# Side-chain recognition between a minibinder and TerB

The surface covered on the tellurite resistance protein TerB, from Flavobacteriaceae, is a nonpolar patch formed mainly by helices and bordered by loops and charged, mostly acidic, side chains. An 87-residue helical minibinder lays its second and third helices across it.

Target sequence, which may be one domain of the protein: MEFEEFVKAAFVKMIYEVIEADGKIHPAEVETLNKLKVKIGFDDAFLERAKLLEYDNALVTLYNLPHEQKKALAEILDEVAISDGAIHKKEMDLIIDTFINIGLGEETE

Starting binder sequence: MSEEKKKKIEKLKKKFKKKIKELRKEAEKLPPEEKKKTLAFIRFLDVFVSLLPIPGLLKLYPERAKKNYPEELAKIAIEMYEEVMSN

Predicted starting complex, target first:
């Protein structure tokens, strides 16, 4: 999966926000993060830079994405959120709010 | 991921998009404050349909509908969820 650098930074920012959403980082989520580093193509240095991106600025980047890329992000965030088989309400609420705010489905005519 | 399951999801998406269009037309007839609330709920439904069939995100959808929206509207979302889960 290939992305422009600013899109990749927004994706990585959102992955981190989900992992951190309930104030603790679960071991299974760390394992999923390591898999995503390979799949998406980022390292710890990139992750540290992506963390500095403001959440609202990431939303602006994500808002302009084609539907298919928004859906790909949703699948990634869902994978992170269910990493340990448990439902984490704060993570799922963040994901749903993110997709409302980035206009997912506005083109459903 | 079976071809049969993909076809069922696509049928449900089309059905729900048609329902959403009807709700949007009805919302246009409402007083401004009530219209605003109903359009916000319709955005929530648009997201639900777009996320099908992602399973993890759907598990909390009924609870969030009950929490954030009036009972009459939340019932619509819950019925859509139940229809997805029955397939």
């Amino acid at each position: 999966m290939e992305f422009e650098e600013f899109v990749k930074a927004a994706f990585v920012k959102m992955i981190y926000e989900v992992i951190e959403a309930d104030g603790k980082i679960h071991p299974a989520e760390v394992e999923t993060l390591n898999k995503l580093k390979v799949k998406i193509g980022f390292d710890d240095a990139f992750l540290e830079r992506a963390k500095l991106l403001e959440y609202d600025n990431a939303l602006v980047t994500l808002y302009n994405l084609p539907h298919e890329q928004k859906k790909a992000l949703a699948e990634i965030l869902d994978e992170v959120a269910i990493s340990d088989g448990a439902i984490h309400k704060k993570e799922m609420d963040l994901i749903i709010d993110t997709f409302i705010n980035i206009g997912l489905g506005e083109e459903t005519e | 991921m079976s071809e049969e399951k993909k076809k069922k999801i696509e049928k449900l998406k089309k059905k729900f998009k048609k329902k959403i269009k009807e709700l949007r037309k009805e919302a246009e007839k409402l007083p401004p404050e009530e219209k605003k609330k109903t359009l916000a709920f319709i955005r929530f439904l648009d997201v639900f349909v777009s996320l099908l069939p992602i399973p993890g995100l759907l598990k909390l959808y009924p609870e969030r509908a009950k929490k954030n929206y009036p009972e009459e509207l939340a019932k619509i979302a819950i019925e859509m969820y139940e229809e997805v889960m029955s397939n």

The patch includes TerB's Met92, Ile95, Ile96, Phe99, Ile100 and Leu104, with Asp78, Lys89, Asp93, Asp97 and Glu106 around it. Nothing here is measured in a laboratory: both the structures and the verdict on each change come from computer prediction. Each mutant is made from, and compared with, the best design so far, called the incumbent.

## Mutant 1: p.Arg43Glu and p.Leu60Phe

Binder Arg43, in helix 2, hydrogen-bonds to the backbone of target Ile100 and Leu104, while Leu60, in helix 3, rests against target Ile87, Lys89 and Met92. With glutamate and phenylalanine in their places, the design ranks worse. The mutant cannot be placed reliably on TerB. Repulsion from target Glu106 is plausible, but either mutation could be responsible.

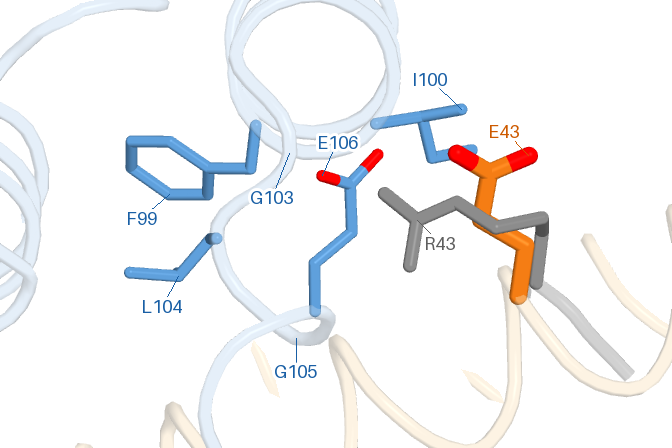
The p.Arg43Glu site, with the old side chain in gray, the new in orange, and target residues including Ile100, Leu104 and Glu106 in blue. Throughout, dashed lines are the polar contacts of just the one model drawn; the discussion ignores those that don't recur across predictions.

## Mutant 2: p.Val47Ala and p.Leu57Tyr

Binder Val47, in helix 2, touches target Phe99 and Ile100. Leu57, early in helix 3, meets target Asp78, Met92 and Ile95. Shrinking the first and enlarging the second leaves the ranking about level, and the incumbent stays. Tyr57 hydrogen-bonds to the backbone of target Ala74 and Asp78, but Ala47 loses Phe99 and binder Arg43 loses its backbone bonds. Gains and losses may cancel.

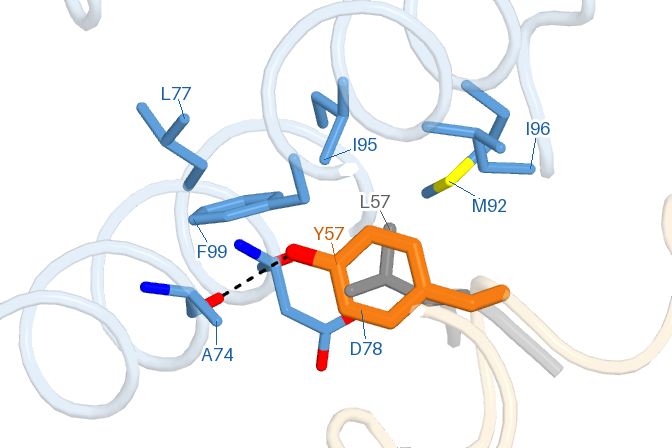
The p.Leu57Tyr site with target Ala74, Asp78, Met92 and Ile95.

## Mutant 3: p.Arg64Tyr

From helix 3, binder Arg64 forms salt bridges with target Asp93 and Asp97 and leans on Ile96. Tyrosine here ranks far better, and this mutant becomes the incumbent. Tyr64 lies against target Met92, Asp93, Ile96 and Ile100 and hydrogen-bonds to Asp97, while helix 2 gains nonpolar contacts. The ring probably suits this boundary because it covers hydrophobic surface while offering a hydroxyl to the acidic rim. Exposed salt bridges, which compete with water, are often worth less.

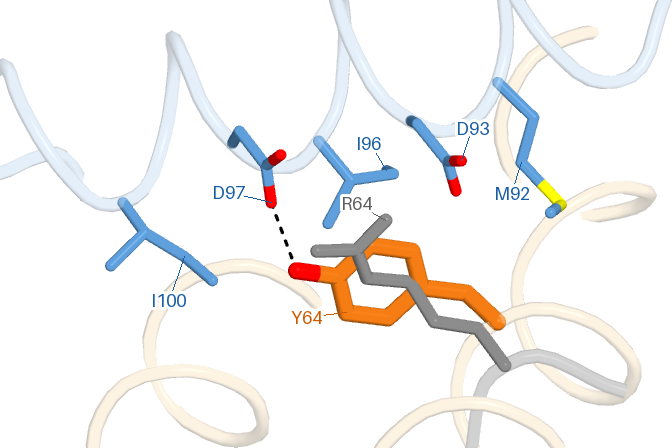
The p.Arg64Tyr site with target Met92, Asp93, Ile96, Asp97 and Ile100.

## Mutant 4: p.Phe44Val and p.Asp46Trp

In helix 2, binder Phe44 covers target Ile96 and Ile100, and Asp46 sits against target Gly105. Together the mutations are predicted to diminish binding greatly. The binder shifts, Val44 keeps only Ile96, and Trp46 reaches target Thr108. Lost coverage of the patch, new bulk at the loop, or both could account for this.

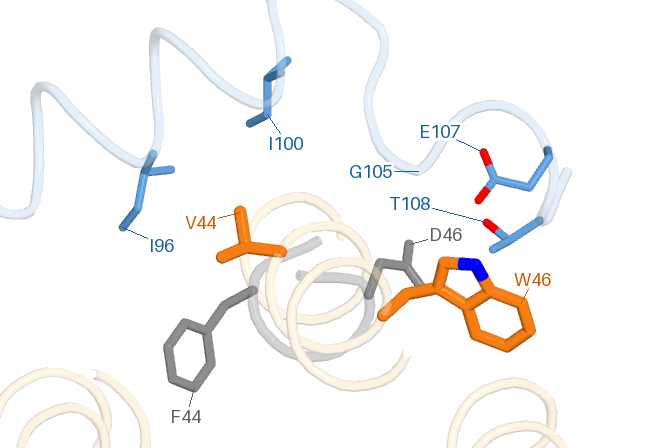
The p.Phe44Val and p.Asp46Trp sites near target Ile96, Ile100, Gly105 and Thr108, with the old binder overlaid on the new pose.

## Mutant 5: p.Val47Ile and p.Leu60Phe

Binder Val47 now contacts target Phe99, Ile100 and Leu104, and binder Leu60 contacts target Ile87, Met92 and Ile96. The mutant that enlarges both ranks worse. Ile47 loses Leu104 and Phe60 loses Ile96, suggesting that extra volume at one or both positions holds the surfaces apart.

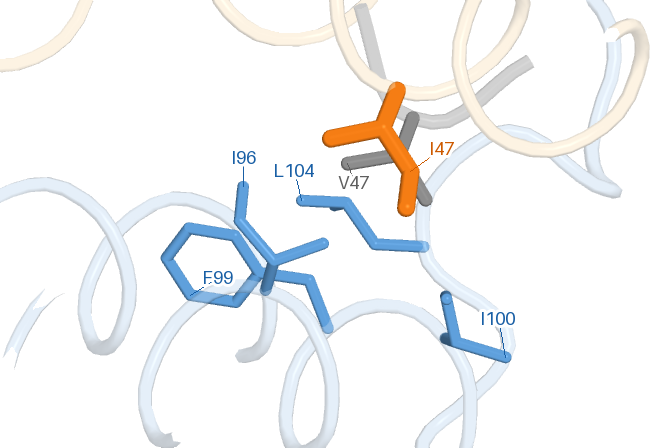
The p.Val47Ile site with target Ile96, Phe99, Ile100 and Leu104.

## Mutant 6: p.Tyr64Leu and p.Lys67Tyr

Binder Tyr64 spans the patch and target Asp97, and a helical turn away Lys67 pairs with target Asp93. Replacing both gives a design that ranks far worse. No dependable model of the complex emerges, so blaming the removal of these polar links is only conjecture.

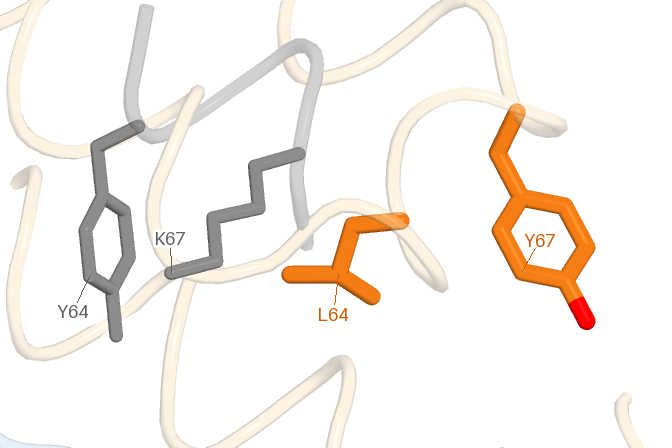
The p.Tyr64Leu and p.Lys67Tyr sites, with the old binder overlaid on the new pose and no target residue near enough to draw.

## Mutant 7: p.Ile54Val

Binder Ile54, in the loop between helices 2 and 3, touches target Ala74, Glu75 and Asp78. Trimming it by one carbon is predicted to diminish binding. Val54 retains only Asp78, so the longer side chain's reach appears useful.

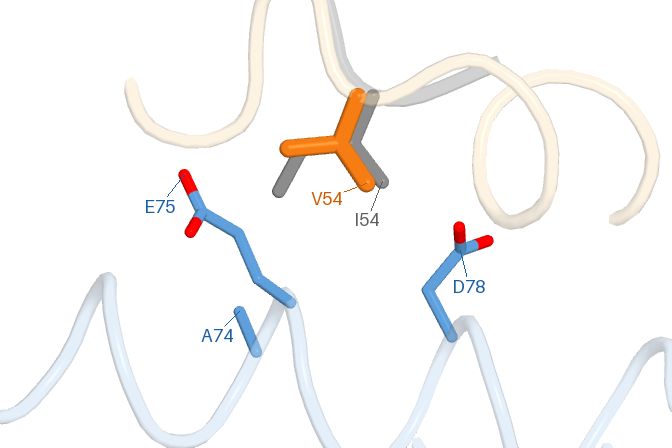
The p.Ile54Val site with target Ala74, Glu75 and Asp78.

## Mutant 8: p.Leu51Phe

Near the end of helix 2, binder Leu51 nestles against target Phe99 and Leu104. Phenylalanine ranks far worse. The binder's placement becomes uncertain and no new contacts can be read, but a rigid ring may be too large for this space.

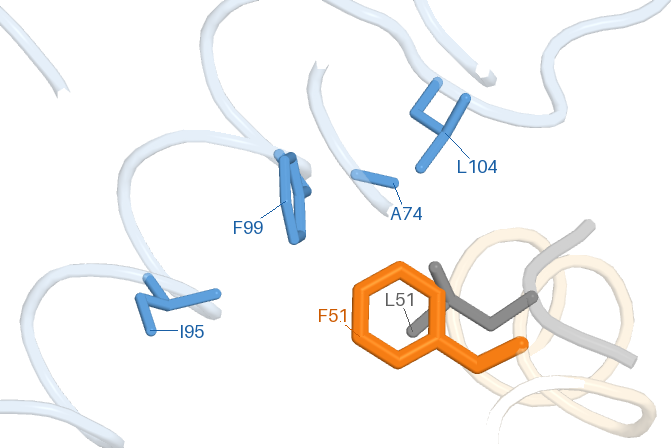
The p.Leu51Phe site with target Ala74, Ile95, Phe99 and Leu104.

## Mutant 9: p.Arg43Lys and p.Asp46Lys

Binder Arg43 bonds to the target backbone and now pairs with target Glu106, while binder Asp46 touches target Gly105. Lysine at both positions is predicted to boost binding, and both are carried forward. Lys43 simply rests on target Ile100, and Lys46 takes over the salt bridge to Glu106. Exchanging an acid for a base beside an acidic loop is a likely benefit, although neither mutation is tested alone.

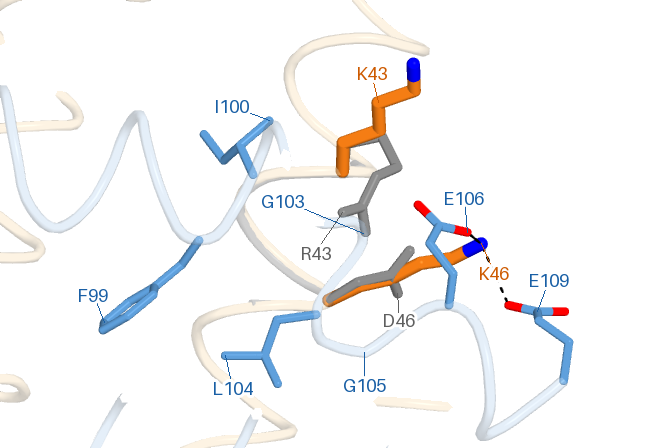
The p.Arg43Lys and p.Asp46Lys sites with target Ile100, Gly105, Glu106 and Glu109.

## Mutant 10: p.Lys43Tyr

The incumbent's Lys43 touches only target Ile100. With tyrosine there, the design ranks far worse. Tyr43 hydrogen-bonds to the backbone of target Ile100 and Gly105, but binder Lys46 loses its salt bridge, and binder Phe44 and Val47 lose target Ile100 and Phe99, respectively. The new contacts seem to displace more valuable ones.

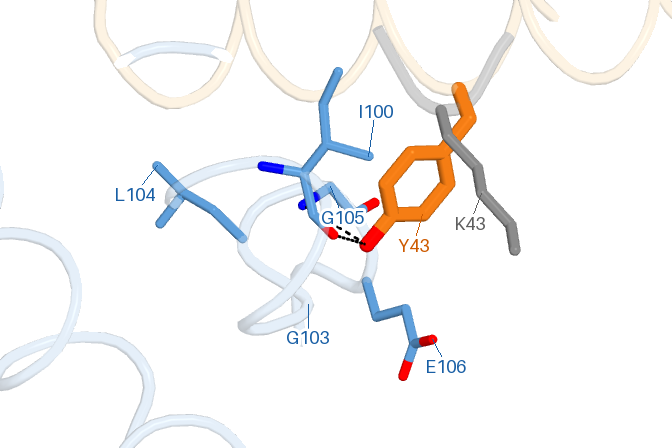
The p.Lys43Tyr site with target Ile100, Gly103, Gly105 and Glu106.

## Mutant 11: p.Asn68Asp

Binder Asn68, in helix 3, has no lasting contact with TerB. Making it acidic is predicted to diminish binding sharply. Asp68 forms a salt bridge with target Lys89 but also lies near target Asp93, and the salt bridge from binder Lys46 disappears. Repulsion probably outweighs the new pairing.

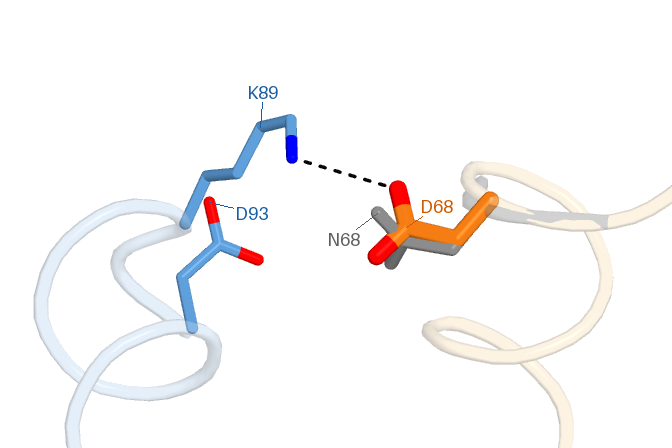
The p.Asn68Asp site near target Lys89 and Asp93, with the old binder overlaid on the new pose.

## Mutant 12: p.Lys43Ala and p.Ile54Leu

Binder Lys43 lies on target Ile100, and binder Ile54 at this stage touches only target Asp78. The double mutant ranks worse. Ala43 only grazes Ile100, Leu54 adds target Ala74, and binder Leu60 loses target Ile96. Thinner coverage of the patch may be the cost, though it cannot be assigned to either mutation.

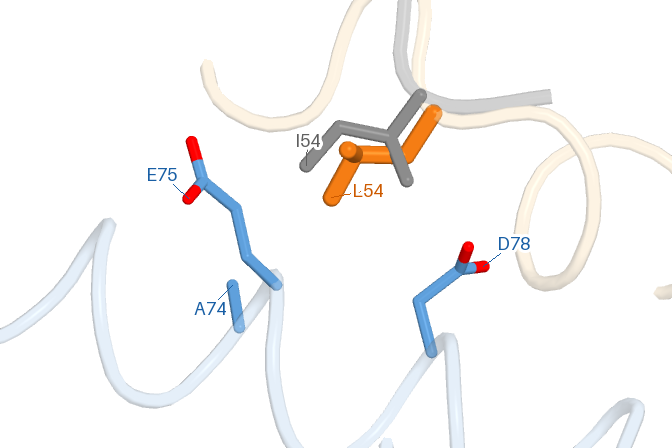
The p.Ile54Leu site with target Ala74, Glu75 and Asp78.

## Mutant 13: p.Tyr64Trp

Binder Tyr64 covers target Met92, Ile96 and Ile100 and bonds to Asp97. The larger tryptophan ranks far worse. It keeps Met92 and Ile96, gives up Ile100 and moves its hydrogen bond to target Asp93. Aromatic character alone is apparently insufficient: ring shape and the placement of the polar group seem to matter.

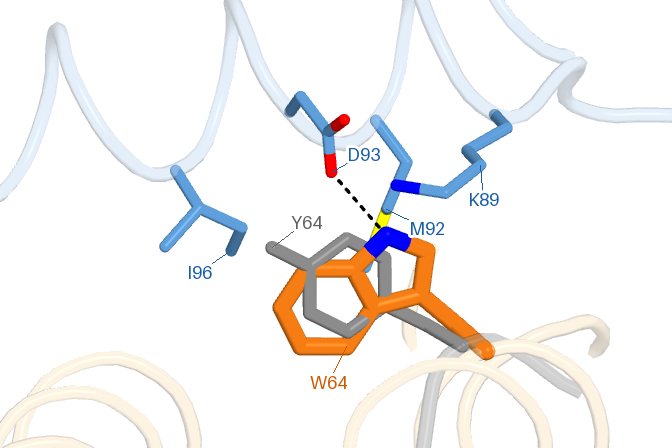
The p.Tyr64Trp site near target Met92, Asp93 and Ile96, with the old binder overlaid on the new pose.

## Mutant 14: p.Lys43Arg and p.Asn68Glu

Binder Lys43 meets target Ile100, whereas Asn68 has no regular partner on TerB. This pair of mutations is predicted to diminish binding substantially. Arg43 keeps Ile100, and Glu68 pairs with target Lys89 while approaching Asp93. The resemblance to p.Asn68Asp points to the acid, without excluding an effect of the arginine.

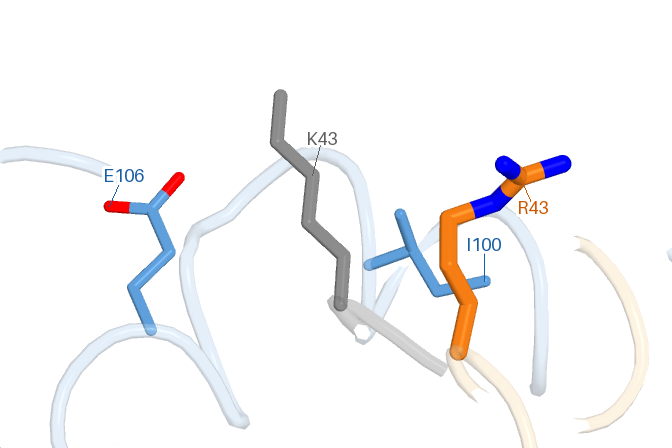
The p.Lys43Arg site with target Ile100 and Glu106.

## Mutant 15: p.Tyr81Leu

Binder Tyr81 belongs to helix 4 and makes no persistent contact with the target. The leucine mutant ranks worse. Leu81 makes none either, though binder Leu60 loses target Ile96. Direct contacts do not explain the result; altered packing within the binder is one possibility.

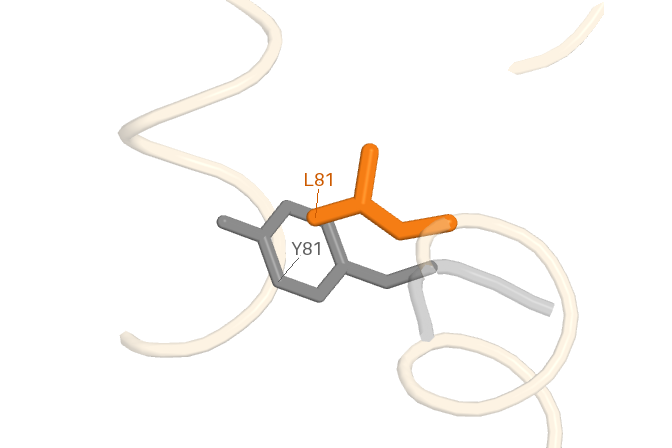
The p.Tyr81Leu site, with no target residue near enough to draw.

## Mutant 16: p.Leu51Tyr

Binder Leu51 still sits against target Phe99 and Leu104. Tyrosine is predicted to diminish binding severely. It keeps Phe99 but trades Leu104 for target Ala74 and Asp78. Together with the phenylalanine result, this suggests a site that fits leucine and accommodates rings poorly.

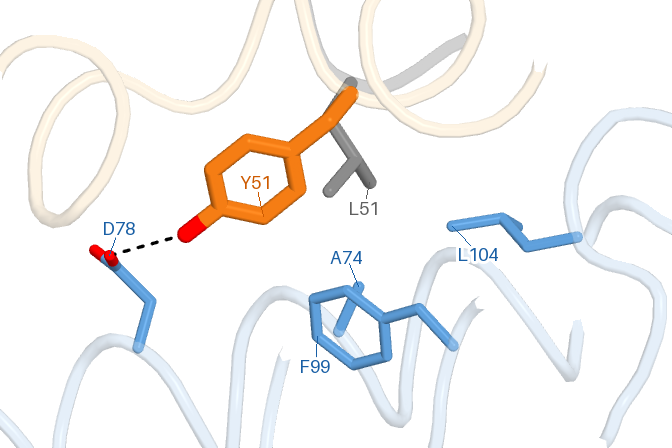
The p.Leu51Tyr site with target Ala74, Asp78, Phe99 and Leu104.

## Mutant 17: p.Ser50Ala and p.Tyr61Met

Binder Ser50, in helix 2, touches target Leu104, while Tyr61, in helix 3, has no stable hold on TerB. The double mutant ranks far better and becomes the incumbent. Ala50 keeps Leu104, Met61 reaches target Ile96, and binder Ile54 regains target Ala74 and Glu75. Alanine favors helices and suits a nonpolar neighbor, and flexible methionine can adapt to the patch, so either or both may contribute.

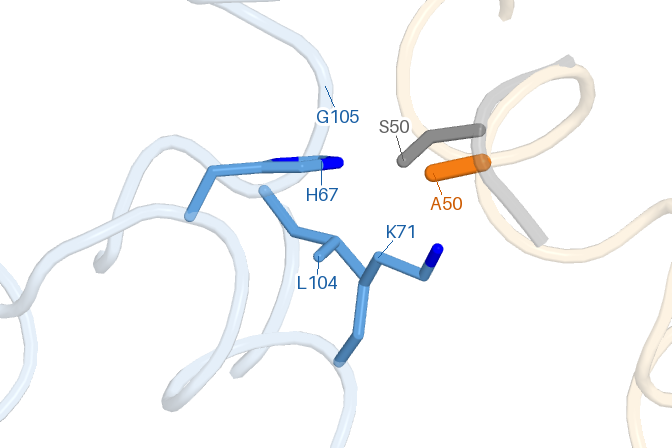
The p.Ser50Ala site with target His67, Lys71, Leu104 and Gly105.

## Mutant 18: p.Tyr64Thr and p.Lys67His

Binder Tyr64 again links the patch to target Asp97, and binder Lys67 pairs with target Asp93. With the shorter replacements, the design ranks worse. Thr64 touches only target Ile96, and His67 lies against target Lys89 with no salt bridge. A new hydrogen bond from binder Asn68 to Asp93 apparently does not compensate.

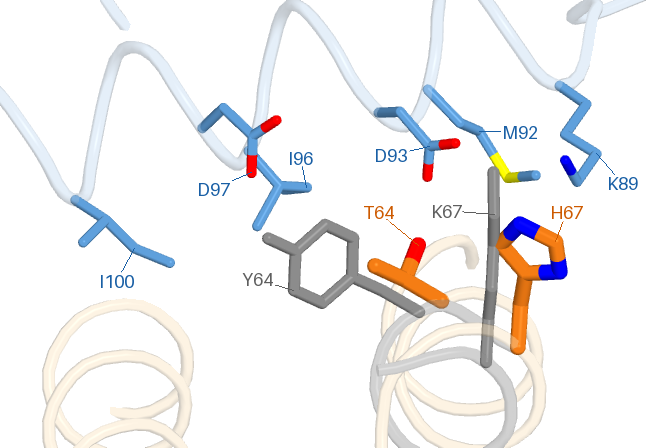
The p.Tyr64Thr and p.Lys67His sites with target Lys89, Asp93, Ile96 and Asp97.

## Mutant 19: p.Leu57Phe

Binder Leu57 contacts target Asp78, Ile95 and Phe99, and its backbone hydrogen-bonds to Asp78. Phenylalanine is predicted to diminish binding. It preserves these interactions and adds target Ala74, Leu77 and Ile87, so the contacts offer no clear explanation. As with tyrosine earlier, a ring here brings no evident advantage.

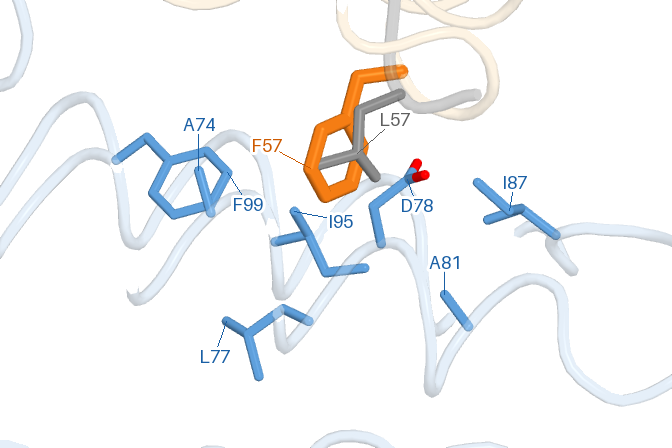
The p.Leu57Phe site with target Ala74, Leu77, Asp78, Ile87, Ile95 and Phe99.

## The final design

The best design overall is mutant 17, which carries p.Arg43Lys, p.Asp46Lys, p.Ser50Ala, p.Tyr61Met and p.Arg64Tyr. It ranks far better than the start, and its interface is predicted with confidence.

Final binder sequence: MSEEKKKKIEKLKKKFKKKIKELRKEAEKLPPEEKKKTLAFIKFLKVFVALLPIPGLLKLMPEYAKKNYPEELAKIAIEMYEEVMSN

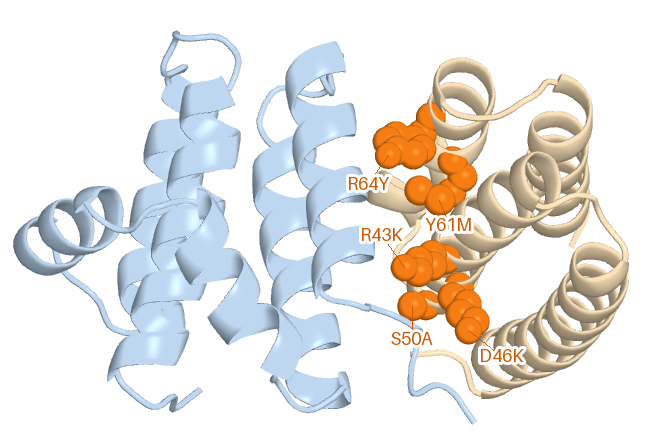
The whole final complex, with the target in pale blue, the binder in pale orange and side chains that differ from the start as orange spheres.

## What TerB wants from a binder

The predictions favor a closely fitted nonpolar face. Binder Phe44, Val47, Ala50 and Leu51 cover target Ile96, Phe99, Ile100 and Leu104, while binder Leu57, Leu60 and Met61 extend the coverage to target Ile87, Met92 and Ile95. Ala50 and Met61 are supported only as a pair. In the binder's loop, isoleucine is preferred at position 54.

The clearest single preference is tyrosine at binder position 64, which covers the patch and hydrogen-bonds to target Asp97. Along the acidic rim, the favored design has lysines at 46 and 67, paired with target Glu106 and Asp93, and also retains lysine at 43.

The predictions disfavor aromatic rings at binder position 51, tyrosine at 43, phenylalanine at 57, tryptophan at 64, an acid at 68 and leucine in place of Tyr81. Several of these make new contacts and still rank worse, so the fit and charge of a side chain appear to count for more than how much of TerB it touches.